# Reading a minibinder interface with a DUF1207 protein

The target is a DUF1207 domain-containing protein from unclassified Planctomycetota.

Target sequence: MPVRGTGDQERRWNFAARWLPGIPVERAEVRLTGTYRLRPGLYVGVEYNPLADDVGLLANWRVFDETEQRPMLMLGTSSDRIGTASGRAYYATIAKDLEQLIDLPIAPYFGTAYGEWDSKFELIGGLGIRWRSDLVSTHVYDGYNLHHMLDWYWDSDYRLGAVLAQQGDDYYAGVSVGVGL

Starting minibinder: MSRLERYRRQRREILREYYEAKAKVLDNGSGGADGDPKAPAAEALRASAENPSLYYYHRHRLRELRREYLQ

Co-folded model of the target and the binder:
């Protein structure tokens, strides 16, 4: 059976934009990212937050692939959580796609992150849900707040998303768009 | 080998193939730190969303196997 992404050059770049109008922290309001796959499982890039005039490093490393018996392990670094004005986060997470195991279209993840904004380790986690072959939601606990994203893959290269970001008692709705090249 | 043992072995093989195929999709995919930067682990579902045939093919195989077992 043909599998998308056969061949090393199919999609090496990922570009994305997220806009959360009205969110009170300038770094979070507009987020532009670009990453490059250096090798299987290793992605590096930059984040640009134009309203805060901020540029930061992104790196993600899938240390272990998911198998039937074990979860995927990811390590990475990025800007700290949504709502922080500065600082980086360093995180480790495990995730497992349970869809084919228990016939429910879910993928939980769990992990820990060190965030410079509060100088603390936090437990983080979340859940991905597939509603259709091309429609996935992600529900994320970042150690303080809960965020919800809904992504539509209008074709294999492009996605369009809705974001609901929690900041304390308030919620901020936004949009995102991404492309893999 | 009992019917149950054959079913469990064949199911495990299909699941192994699914996760191996997913790893290959992820190996050739763009990956990314979009959305919340701390949630790249949601990437597990992203591979299947970016390649729907991976999802439907293996789901179909598992359903066929279960149907055959329950006959």
């Amino acid at each position: 059976m043909p599998v998308r992404g056969t061949g090393d050059q199919e999609r090496r770049w990922n570009f994305a934009a997220r806009w959360l109008p009205g969110i009170p922290v300038e770094r979070a309001e507009v987020r532009l990212t670009g990453t490059y796959r250096l090798r299987p499982g290793l992605y590096v890039g930059v984040e640009y937050n134009p309203l805060a005039d901020d540029v930061g490093l992104l790196a993600n490393w899938r240390v272990f692939d998911e198998t039937e018996q074990r979860p995927m392990l990811m390590l990475g670094t990025s800007s700290d959580r949504i709502g922080t004005a500065s600082g980086r986060a360093y995180y480790a997470t495990i995730a497992k796609d349970l869809e084919q195991l228990i016939d429910l279209p879910i993928a939980p993840y769990f992990g820990t992150a060190y965030g410079e904004w509060d100088s603390k380790f936090e437990l983080i986690g979340g859940l991905g849900i597939r509603w259709r072959s091309d429609l996935v939601s992600t529900h994320v606990y970042d150690g303080y707040n809960l965020h919800h994203m809904l992504d539509w893959y209008w074709d294999s290269d492009y996605r369009l998303g809705a974001v609901l970001a929690q900041q304390g008692d308030d919620y901020y709705a936004g949009v995102s768009v991404g492309v893999g090249l | 080998m009992s019917r149950l043992e054959r079913y469990r072995r064949q199911r495990r093989e299909i699941l192994r193939e699914y996760y191996e195929a997913k790893a290959k999709v992820l190996d050739n995919g763009s990956g990314g730190a979009d959305g919340d930067p701390k949630a790249p682990a949601a990437e597990a579902l992203r591979a299947s969303a970016e390649n729907p045939s991976l999802y439907y093919y293996h789901r179909h195989r598992l359903r066929e196997l279960r149907r055959e077992y329950l006959q």

Every structure and change in binding described here is a computed prediction, with no measurement behind it.

## The binder's helices

Trial 1 swaps binder Asp27 to Asn and Tyr55 to Gln, giving a better predicted binder than the start. On helix 1, Asp27 forms a salt bridge with target Arg62 but lies near the target's acidic Asp65. Neutral Asn hydrogen-bonds to that arginine, plausibly without the repulsion. On helix 3, Gln55 stays against target Arg130 but loses target Glu99. Neither swap is isolated, and both enter the reference, the best design so far.

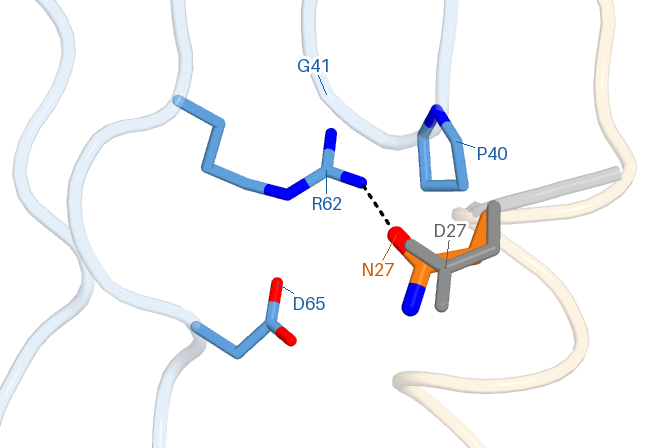
Binder Asp27 to Asn, with the old side chain gray, the new one orange, and target Pro40, Arg62 and Asp65 blue. Throughout, dashed lines are the polar contacts of just the one model drawn; the text follows the consensus of the predictions, so the two can differ.

Trial 2 swaps Ala44 to Leu, Leu45 to Met and His58 to Tyr, and ranks higher than the reference. On helix 2, Leu44 rests against target Met72, which alanine hardly reaches, while Met45 trades target Ala107 for Arg130 and keeps Gly128, Ile129 and Val136. Position 58 remains peripheral, so fuller packing by helix 2 is the likelier explanation. All three swaps carry forward.

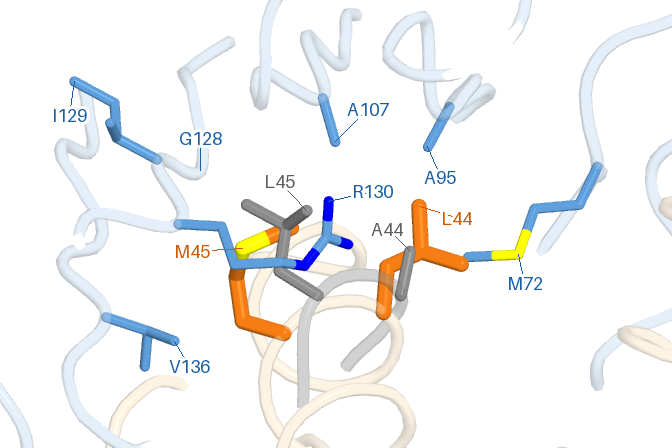
Leu45 to Met and Ala44 to Leu, with target Met72, Arg130 and Val136.

Trial 3, Tyr19 to Phe with Lys38 to Met, is predicted to bind worse. Phe19 still covers target Glu66 through Glu68 but lacks the hydroxyl that bonds to the target's Asp97 backbone. In the binder's loop, residue 38 exchanges a backbone hydrogen bond to target Tyr109 for contact with target Val140 and Met149. Either lost bond could matter.

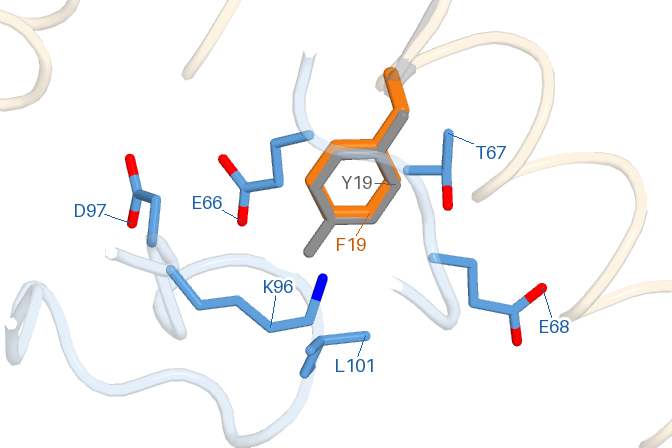
Tyr19 to Phe, with target Glu66, Glu68 and Asp97.

Trial 4 swaps binder Arg11 to Tyr and Asn27 to Pro, and ranks far lower. Tyr11 loses the hydrogen bond to the target's Leu101 backbone, and Pro27 loses those to target Arg37 and Arg62. Proline has no backbone NH and may distort the end of helix 1, consistent with the binder's shifted placement.

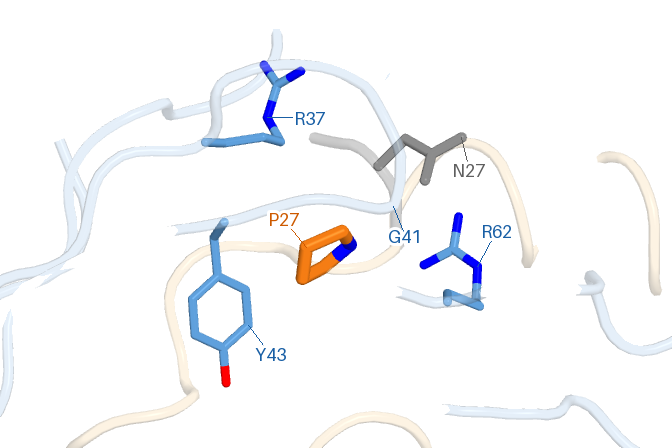
Asn27 to Pro near target Arg37 and Arg62, with the old binder overlaid on the new pose.

In trial 5, Leu15 to Phe, Lys22 to Leu and Leu44 to Ala make a far poorer predicted binder. Phe15 keeps the same neighbours, but uncharged Leu22 cannot form lysine's salt bridges with target Glu66 and Asp97, and Ala44 falls short of target Met72. Lost charge pairing and lost packing may both contribute.

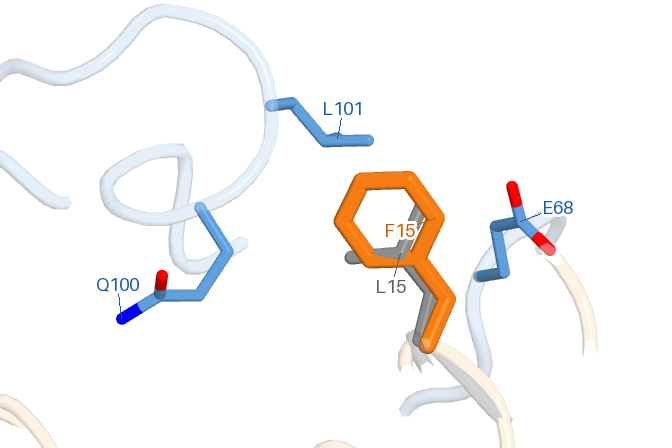
Leu15 to Phe, with target Glu68, Gln100 and Leu101.

## Around the loop and the target's strands

Trial 6 swaps Gly35 to Glu, Ala39 to Asn and Ala42 to Glu, and is predicted to bind better. Glycine offers almost no contact, whereas Glu35 reaches target Met149. Residue 39 stays against target Tyr109, residue 42 still only grazes target Thr138, and binder Pro40 gains target Met72. The added packing may help, though the contacts give no clear cause. This design becomes the reference.

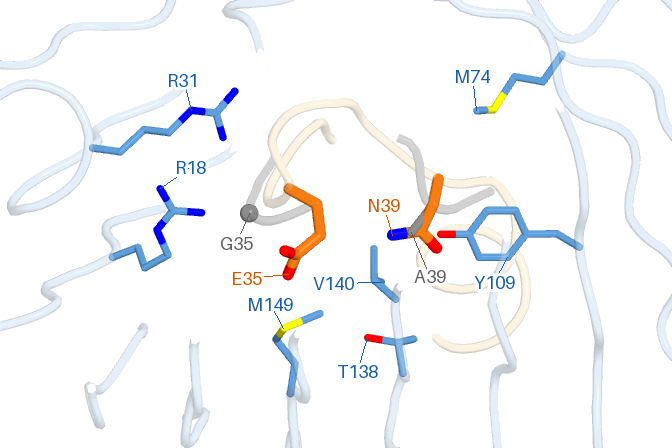
Gly35 to Glu and Ala39 to Asn, with target Arg31, Tyr109 and Met149.

Trial 7, with Ala33 to Leu, Met45 to Ser and Ala49 to Leu, is strongly disfavored by the calculation. Of methionine's partners, small, polar Ser45 retains only target Val136, probably leaving that patch underfilled. Residue 33 also loses its backbone hydrogen bond to target Arg31, while Leu49 adds contact with target Asp134.

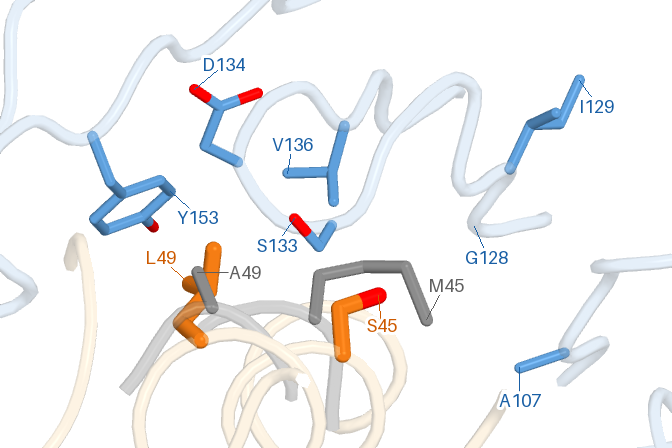
Met45 to Ser and Ala49 to Leu, with target Ile129, Val136 and Tyr153.

Trial 8 swaps Leu26 to Arg, Glu42 to Leu and Leu44 to Lys, and is predicted to destabilize the complex greatly. Yet Arg26 pairs with target Asp65 and Glu66, Lys44 also pairs with that glutamate, and Leu42 meets target Thr138. The cost may lie in placing Arg26 beside positive target Arg62 and confining Lys44 among target Met72, Ala95 and Ala107. New salt bridges need not repay the cost of stripping water from a charge.

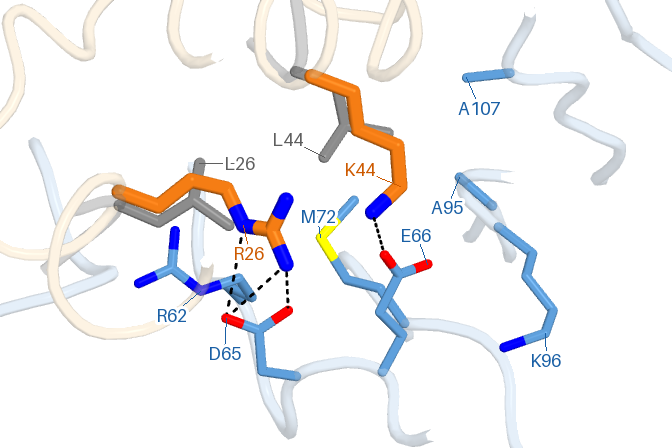
Leu44 to Lys and Leu26 to Arg, with target Arg62, Glu66 and Met72.

Trial 9 combines Asn27 to Asp, Lys38 to Ile and Asn39 to Ala, and ranks far lower. In the reference, Asn27 bonds to target Arg62, Lys38 lies on target Asn60, Met74 and Tyr91, and Asn39 meets target Tyr109. The variant cannot be placed reliably, so its contacts are unknown. Asp27 and Ala39 both occur in the starting design, which casts suspicion on Ile38 without isolating it.

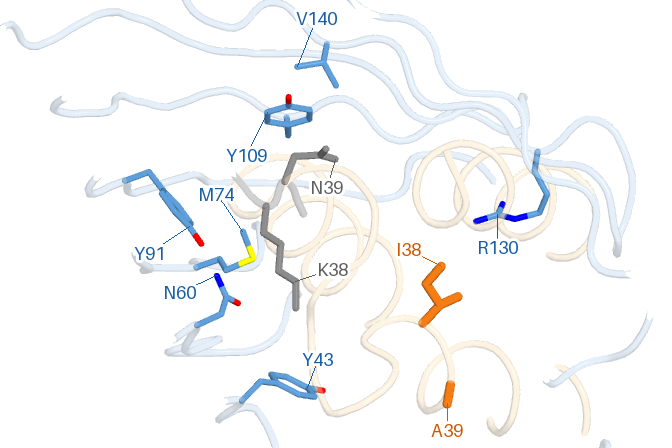
Lys38 to Ile and Asn39 to Ala, overlaid on the reference pose near target Met74, Tyr91 and Tyr109.

## Helix 1 and the target's acidic patch

Trial 10, Lys22 to Gly with Ser53 to Asp, gives a poorer predicted binder. Neither new residue holds a lasting contact: the salt bridges to target Glu66 and Asp97 disappear, as does serine's bond to the target's Gly5 backbone. Flexible glycine may also loosen helix 1.

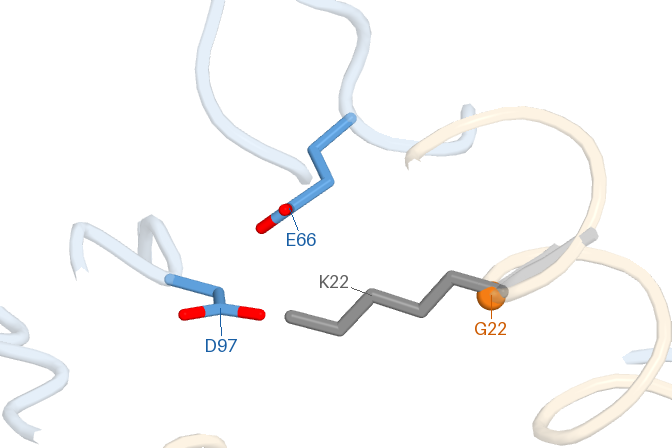
Lys22 to Gly, with target Glu66 and Asp97.

Trial 11 swaps Tyr19 to Gly and Asp34 to Glu, and is predicted to bind far worse. Glu34 preserves the salt bridge to target Arg159. Gly19, however, gives up the ring's packing and the bond to target Asp97, while binder Arg11 and Leu15 lose target Leu101. The missing tyrosine therefore seems the likelier cause.

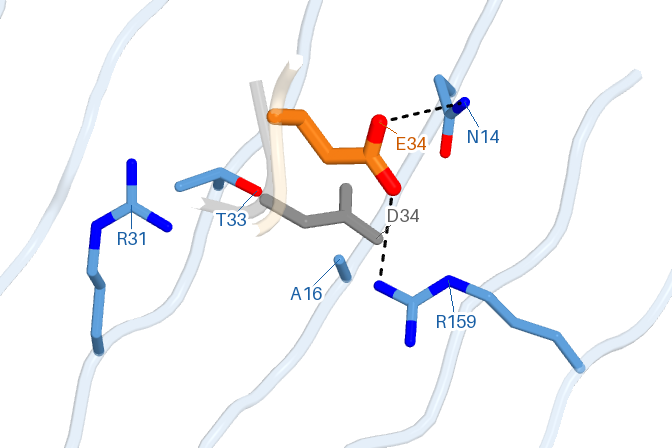
Asp34 to Glu, with target Asn14, Arg31 and Arg159.

## The loop and its flanking helices

Trial 12 swaps binder Ala23 to Leu, Ala33 to Pro and Pro40 to Ser, and ranks about level with the reference. Residue 23 stays on target Asp65. Pro33 trades a bond to target Arg31 for contact with target Thr35, Tyr43 and Asn60, while Ser40 packs less widely but hydrogen-bonds to target Thr93. Gains and losses may cancel, and the swaps are not kept.

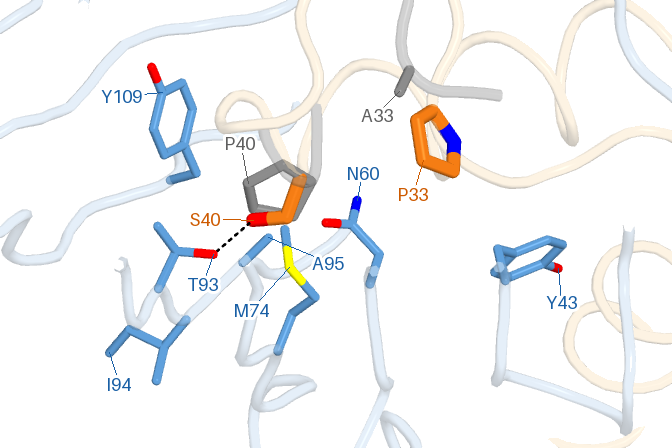
Pro40 to Ser and Ala33 to Pro, with target Tyr43, Met74 and Thr93.

In trial 13, Leu26 to Tyr, Ser30 to Tyr and Gly31 to Ser are disfavored by the calculation. Tyr30 hydrogen-bonds to target Thr35 in place of Asn14, and residue 31 remains marginal. Binder residues 26, 27 and 28 lose backbone bonds to target Tyr43, Arg37 and Arg11, respectively, suggesting that the added bulk displaces the end of helix 1.

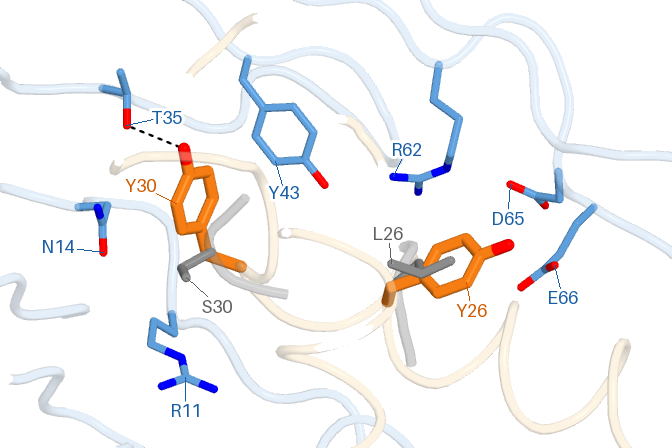
Ser30 to Tyr and Leu26 to Tyr, with target Asn14, Thr35, Tyr43 and Arg62.

Trial 14, with Lys22 to His, Glu35 to Ser and Met45 to Thr, is predicted to bind worse. Ser35 and Thr45 keep their predecessors' partners. His22, probably mostly neutral, hydrogen-bonds to target Asp97 but makes no salt bridge. That may explain the decline, along with lost bonds between the binder's backbone and target Arg37.

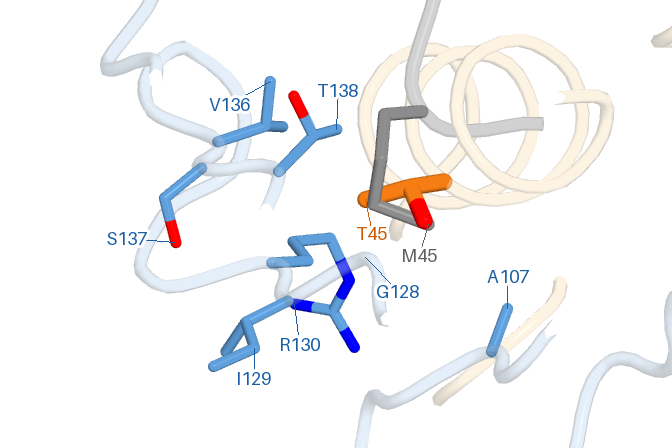
Met45 to Thr, with target Gly128, Ile129, Arg130 and Val136.

Trial 15 swaps Gly29 to Arg, Asn39 to Leu and Met45 to Glu, and ranks far lower. Residue 29 loses its backbone bond to target Arg37, perhaps because the turn needs glycine's flexibility. Leu39 leaves target Tyr109 for Val140 and Met149. Glu45 brings a charge against nonpolar target Ala107, Ile129 and Val136, a likely mismatch.

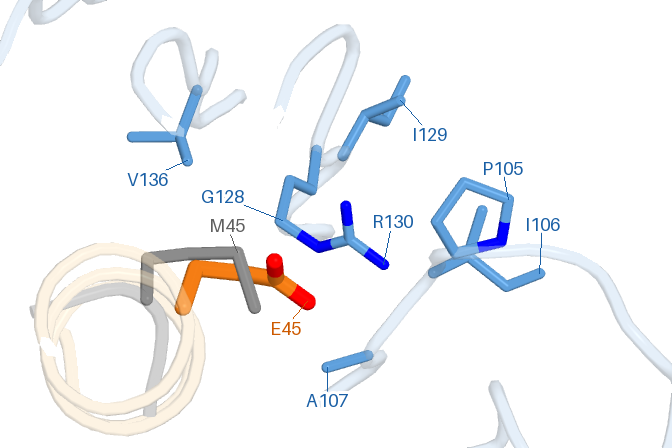
Met45 to Glu, with target Ala107, Ile129, Arg130 and Val136.

## The whole interface

The best design is that of trial 6, which also carries the swaps of trials 1 and 2. It is a far better predicted binder than the start, with a confidently modelled interface.

Final sequence: MSRLERYRRQRREILREYYEAKAKVLNNGSGGADEDPKNPAEELMRASAENPSLQYYYRHRLRELRREYLQ

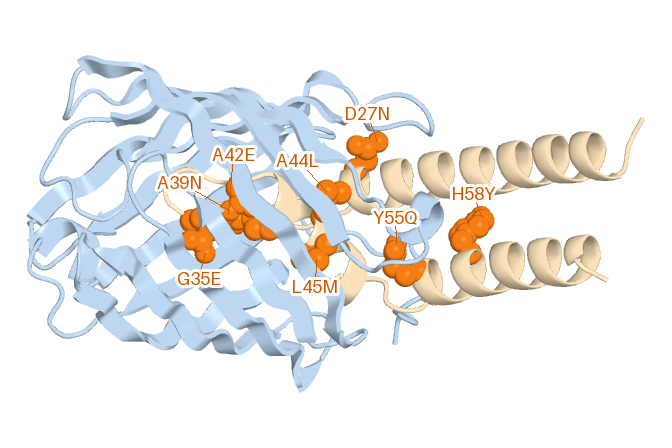
The final complex, with the target pale blue, the binder pale orange and side chains that differ from the start as orange spheres.

Because the swaps come in groups, preferences at single binder positions are inferences. On helix 1, the predictions favor Tyr19, with both ring and hydroxyl, and positive Lys22 facing target Glu66 and Asp97. They also favor a neutral hydrogen-bonding residue at 27. In the loop, they favor small residues at 29 to 31, with Glu35, Lys38 and Asn39 against the target's strands. On helix 2, they favor sizeable nonpolar side chains: Leu44 on target Met72, and Met45 on target Ile129 and Val136.

The predictions argue against removing the charge at 22, putting glycine or proline into helix 1, shrinking or charging positions 44 and 45, and crowding the turn whose backbone meets target Arg37 and Tyr43.